User: The target is an ArpU family transcriptional regulator from Weissella ceti, possibly a single domain of it, and the binder is a nanobody.

Target: MALLPELDKRKTIDNVRYLFEKELPRLENMARVSLGSPTISNMPSSRPDGNGNDQKFTDAIWAKNIITNIKAACEYMPEPYRTMLKLRYFDKLTWQAIEERMYISERVGQKRIEQAFMYFAESFYETDDLRVNK

Starting nanobody: QVQLAESGGGLVQAGGSLRLSCAASGRTPIPFDMGWFRQAPGKERDFVAGINEVLERTYYADSVKGRFTITRDNYKNTLYLQMDSLKPEDTAVYYCKGEWPRLRSPGYLEVWGQGTLVTVSS

Predicted structure:
Amino acid sequence: MALLPELDKRKTIDNVRYLFEKELPRLENMARVSLGSPTISNMPSSRPDGNGNDQKFTDAIWAKNIITNIKAACEYMPEPYRTMLKLRYFDKLTWQAIEERMYISERVGQKRIEQAFMYFAESFYETDDLRVNK
Amino acid sequence: QVQLAESGGGLVQAGGSLRLSCAASGRTPIPFDMGWFRQAPGKERDFVAGINEVLERTYYADSVKGRFTITRDNYKNTLYLQMDSLKPEDTAVYYCKGEWPRLRSPGYLEVWGQGTLVTVSS
Repeated sequence: MALLPELDKRKTIDNVRYLFEKELPRLENMARVSLGSPTISNMPSSRPDGNGNDQKFTDAIWAKNIITNIKAACEYMPEPYRTMLKLRYFDKLTWQAIEERMYISERVGQKRIEQAFMYFAESFYETDDLRVNK
Repeated sequence: QVQLAESGGGLVQAGGSLRLSCAASGRTPIPFDMGWFRQAPGKERDFVAGINEVLERTYYADSVKGRFTITRDNYKNTLYLQMDSLKPEDTAVYYCKGEWPRLRSPGYLEVWGQGTLVTVSS
């Protein structure tokens, strides 16, 4: 009946939390491969015609691109949710430090982060659709 | 869905210049690769030029080096191909291609534009 499908907020939030808490560290680890090293510079260039690439090199580029898109999706989010995610997951502040900096209680912070995850899911769907319908 | 639309094709005399544009739909993710390909009548589609955002590198087919320049304007979400010193051999339908990363599905989403005709007369 609704014009837009209703989202399962808990499952959507869980998907986004998993991305930031579990997948992002793995992506960061994959992206550490040096892309400017002499070994990498001897690899085929970007695959314009479908030539094979070294899998480790391709995986590192892919991971960097996914991380860049996570950051870009954050930029589409309204404040204060954009700042909260950036402080937590890219500046690596503790939740307590974020709450102090933003002048919010623990309870308000918990509610705010869950809303931030909902906004993130709406921004990120072209890269990975973390939204779950009821 | 990401969609690509080429423009800027047309008829030009040998030695002339054209600039092709390829606009990606609005709020698209940042691409892994974007590039230009061309297909002359009766021939296979050939690579012309490409750009990789993460490596910050551009690539050119030998036949176009020094004459063609690929650029991307991230602000306008548009890929360009500046074609100078055009030859009749450059006559073809020019296609824009982009590759976008996907997290859970196989690696990348590949998208092609519809093509724009470039005709270089003697």

Where do they meet?

Advisor: On a helical stretch of the target around W62, N65 and I66, and a nearby acidic loop, E126 to D128. The nanobody mainly uses CDR1 and CDR3. Numbering is sequential along each chain, without an antibody scheme. Every structure and outcome here is a computed prediction, with no assay behind it.

User: Each design mutates the incumbent, the best nanobody so far. Does Y59->N, in CDR2, reduce binding?

Advisor: No, predicted binding holds. Neither tyrosine nor asparagine keeps a steady contact with the target, so there is probably little to lose. The starting design remains the incumbent.

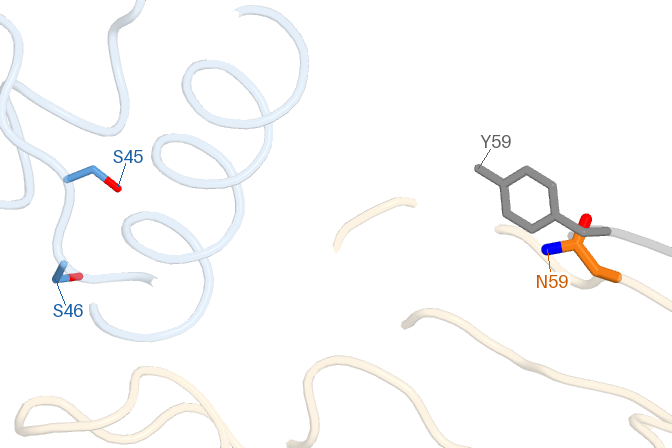
Y59->N near target S45 and S46, with the old side chain gray, the new one orange and target residues blue. Dashes in these pictures mark polar contacts in a single prediction; the text follows the consensus of the predictions, so the two can differ.

User: Would P29->E in CDR1, together with Y59->G, make the binder better?

Advisor: Probably not; it looks far worse. P29 rests against target E126, while Y59 has no lasting partner. The variant cannot be placed reliably, so any explanation is tentative: glutamate might repel E126, or losing proline and adding glycine might loosen the loops. Neither mutation is kept.

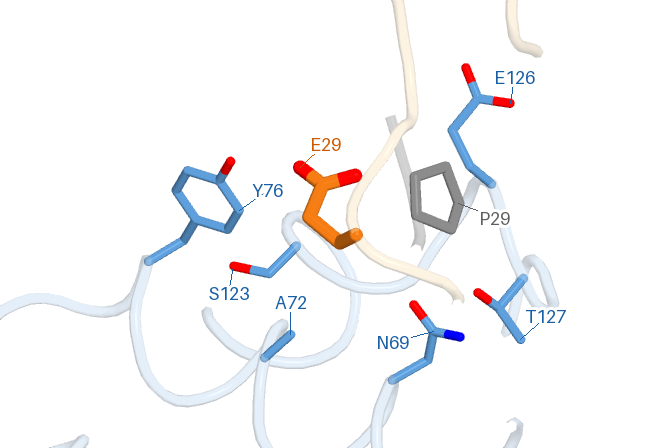
P29->E, laid onto the earlier pose, near target N69, Y76 and E126.

User: Judge the CDR3 variant with L103->Y and R104->K: does binding drop?

Advisor: Yes, it drops in the prediction. L103 nestles against target W62, I66 and D128, its backbone hydrogen-bonded to that of T127, while R104 forms a salt bridge with D128. The variant's position is uncertain. Tyrosine may be too bulky, but the two effects cannot be separated here. The incumbent stays.

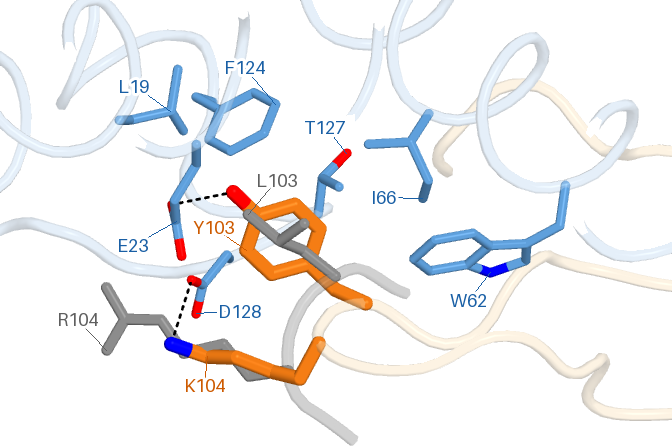
L103->Y and R104->K near target W62, I66, T127 and D128.

User: Assume P106->R were introduced in CDR3. Is binding predicted to drop?

Advisor: No, it's predicted to rise. Proline has no steady partner, whereas arginine lies against target W62, plausibly because its long, positive side chain suits an aromatic ring. Binder I30 also gains contact with target T68, and binder R102 hydrogen-bonds to the backbone of target E126. This becomes the incumbent.

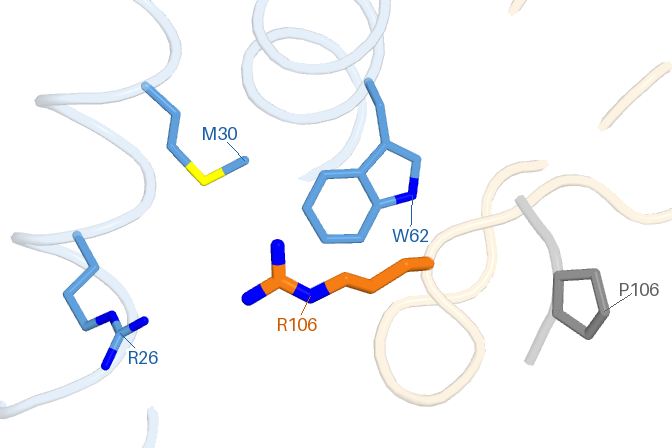
P106->R, with the two binders superimposed, near target R26, M30 and W62.

User: Does R104->K alone reduce binding?

Advisor: No, modelled binding holds. Lysine only grazes target D128, where arginine makes a salt bridge, but keeping the positive charge may suffice beside this acidic loop. That points to L103->Y as the likelier cause of the earlier drop, though the background now differs. R104 stays.

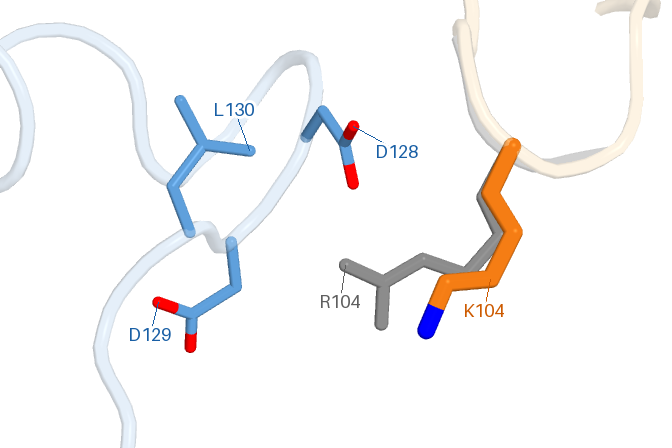
R104->K near target D128, D129 and L130.

User: Would I30->V with D33->E, both in CDR1, improve the binder?

Advisor: Probably, yes. Valine retains isoleucine's contact with target T68 and backbone hydrogen bond to N69, and also packs against N69. Aspartate only brushes target R47, while the longer glutamate settles against M43. Either mutation could be responsible, and both enter the incumbent.

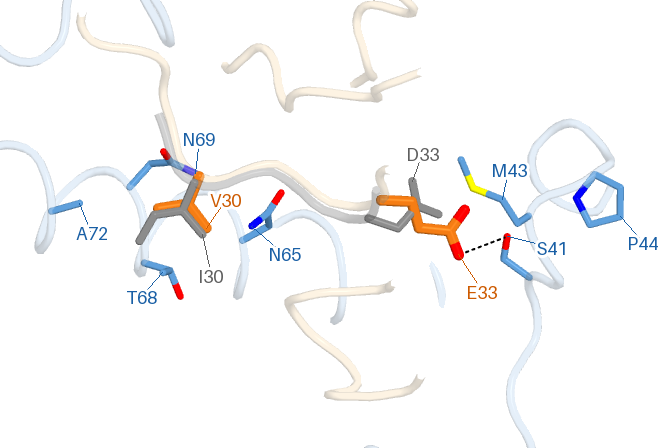
I30->V and D33->E near target M43, T68 and N69.

User: Judge the G107->S variant, in CDR3: does binding drop?

Advisor: No, the prediction holds steady. Glycine's backbone hydrogen bond to target W62 gives way to a faint touch. Meanwhile binder E33 gains contacts with target P44 and S45, and binder L55 with target I61, which may compensate. G107 stays.

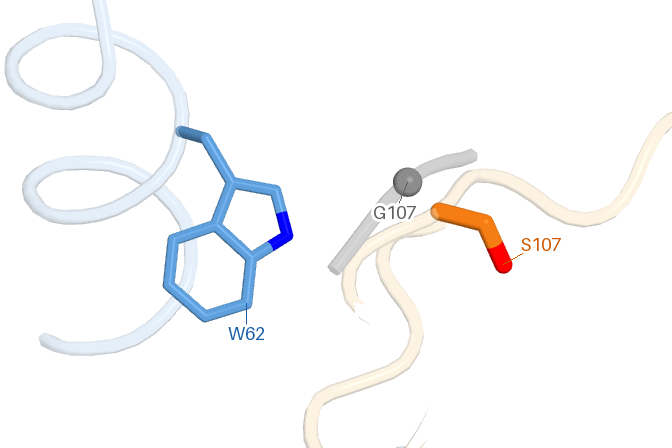
G107->S beside target W62.

User: Assume E33->D were introduced with R57->S in CDR2. Is binding predicted to drop?

Advisor: Yes, it's predicted to drop. Position 33 loses its packing on target M43 and only skims S46, while neither residue at 57 engages the target steadily. The shorter acid is the likelier cause, though this pair cannot establish that. Both are discarded.

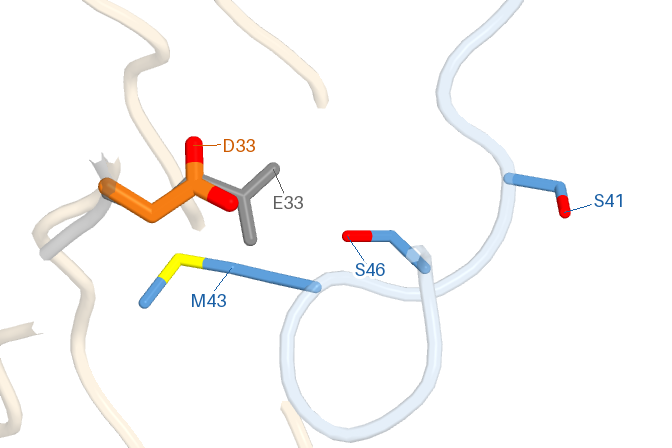
E33->D near target S41, M43 and S46.

User: Does P31->L, in CDR1, reduce binding?

Advisor: Yes, it reduces predicted binding. Proline lightly touches target N65, and leucine finds no steady partner. Binder V54 also loses N65, and new contacts from binder R27, Y59 and W100 evidently do not compensate. Proline may help by shaping the loop, and it stays.

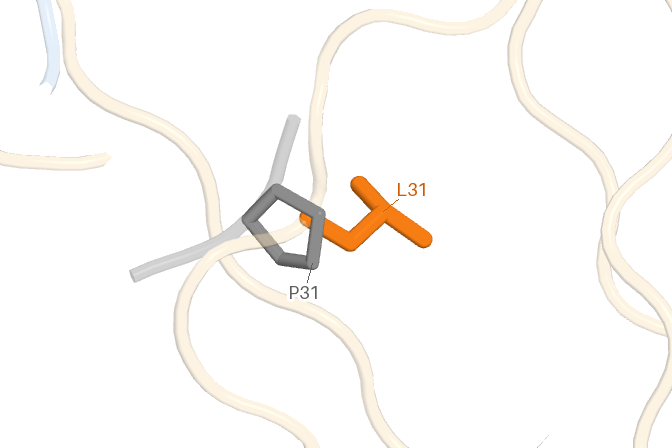
P31->L, with no target residue close enough to draw.

User: Would P29->V make the binder better?

Advisor: Probably not; it looks worse. Valine sits against target E126 just as proline does, and binder R27 and T28 even gain contacts with target Y76, so the contacts don't explain the loss. Proline's rigidity may matter, which would also fit the design containing P29->E. P29 stays.

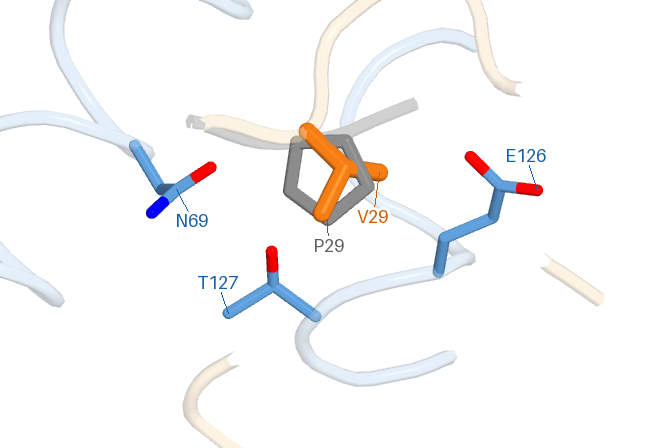
P29->V near target N69, E126 and T127.

User: Judge E33->D by itself: does binding drop?

Advisor: Yes, computed binding drops. Aspartate gives up target M43 and hardly reaches P44, although binder P31 gains a backbone hydrogen bond to target N65. With the charge unchanged, glutamate's extra length appears to matter, and this mutation could account for the drop alongside R57->S. E33 stays.

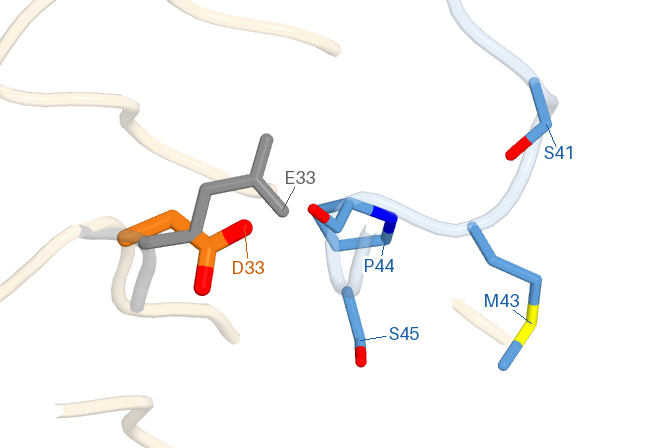
E33->D near target M43, P44 and S45.

User: Assume F32->A were introduced in CDR1. Is binding predicted to drop?

Advisor: No, it's predicted to rise sharply. Phenylalanine leans on target R47 and I61; with alanine, the nanobody shifts and position 32 meets target N65. Binder E33 gains a salt bridge with target K56 and binder Y108 packs against target F57, while binder V30 loses its packing on target N69. The ring may have been obstructing a better fit. This is the new incumbent.

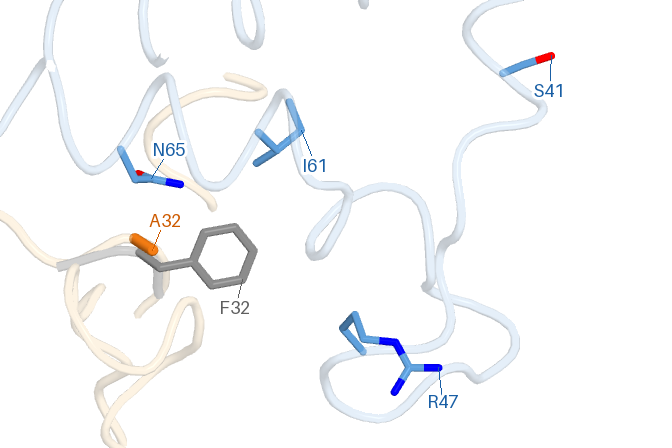
F32->A near target R47, I61 and N65.

User: Does R104->Y reduce binding?

Advisor: Yes, the model has it weakening. The salt bridge with target D128 disappears, and tyrosine makes only glancing contact. Lysine also lost that bridge yet held level, so positive charge seems more important than the exact pairing. R104 stays.

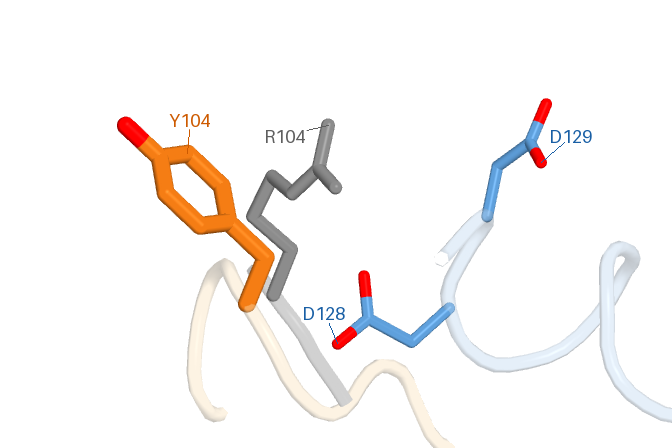
R104->Y near target D128 and D129.

User: Would L103->S with Y108->I, both in CDR3, make the binder better?

Advisor: Probably not; it looks far worse. Serine still touches target I66 and hydrogen-bonds to D128, but loses W62 and the backbone bond with T127. Isoleucine keeps target F57 but trades W62 for K56. The nanobody shifts and gains contacts elsewhere, yet binder P101 leaves target I66 and binder G107 loses its bond to target W62. Uncovering that tryptophan is a plausible cause, though neither mutation can be blamed alone. The incumbent stands.

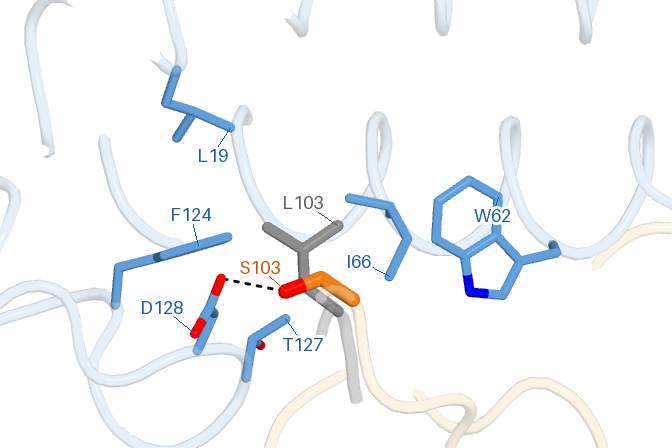
L103->S near target W62, I66, T127 and D128.

User: Judge the R57->T variant: does binding drop?

Advisor: No, it is expected to hold steady. Neither residue has a lasting contact with the target, so this CDR2 position seems tolerant. The mutation is not kept.

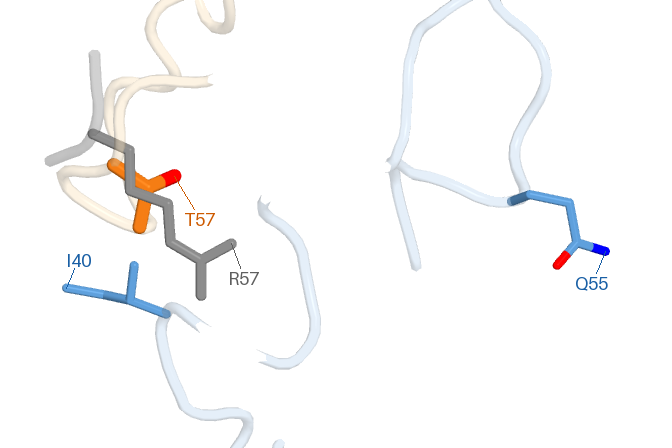
R57->T near target I40 and Q55.

User: Which design is best overall?

Advisor: The one carrying I30->V, F32->A, D33->E and P106->R. It is predicted to bind far better than the start, with a confidently modelled interface.

Final nanobody: QVQLAESGGGLVQAGGSLRLSCAASGRTPVPAEMGWFRQAPGKERDFVAGINEVLERTYYADSVKGRFTITRDNYKNTLYLQMDSLKPEDTAVYYCKGEWPRLRSRGYLEVWGQGTLVTVSS

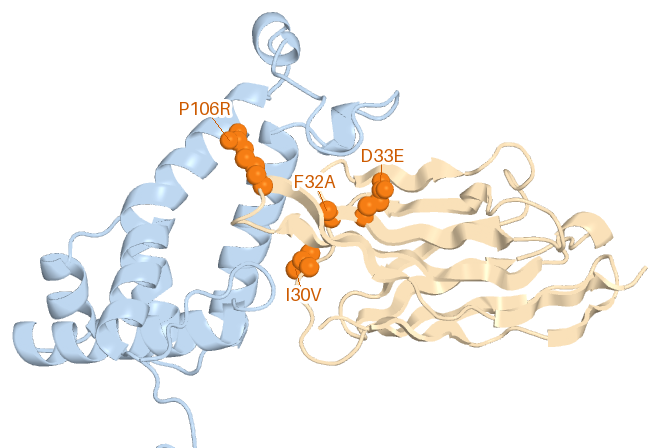
The final complex, target pale blue and binder pale orange, with side chains that differ from the start as orange spheres.

User: What does this target want from a binder?

Advisor: The predictions favor a CDR3 that surrounds target W62, with leucine at 103, tyrosine at 108 and arginine at 106, which in the final model also forms a salt bridge with target D59. Binder position 104 suits a positive side chain facing target D128.

In CDR1, they favor prolines at 29 and 31, an aliphatic residue at 30 against target T68, a small alanine at 32, and a glutamate at 33 long enough to reach target K56. Binder positions 57 and 59 appear to contribute little directly.

They argue against replacing those prolines, a bulky ring at 32, a shorter acid at 33, a neutral residue such as tyrosine at 104, and combinations that pull CDR3 away from target W62.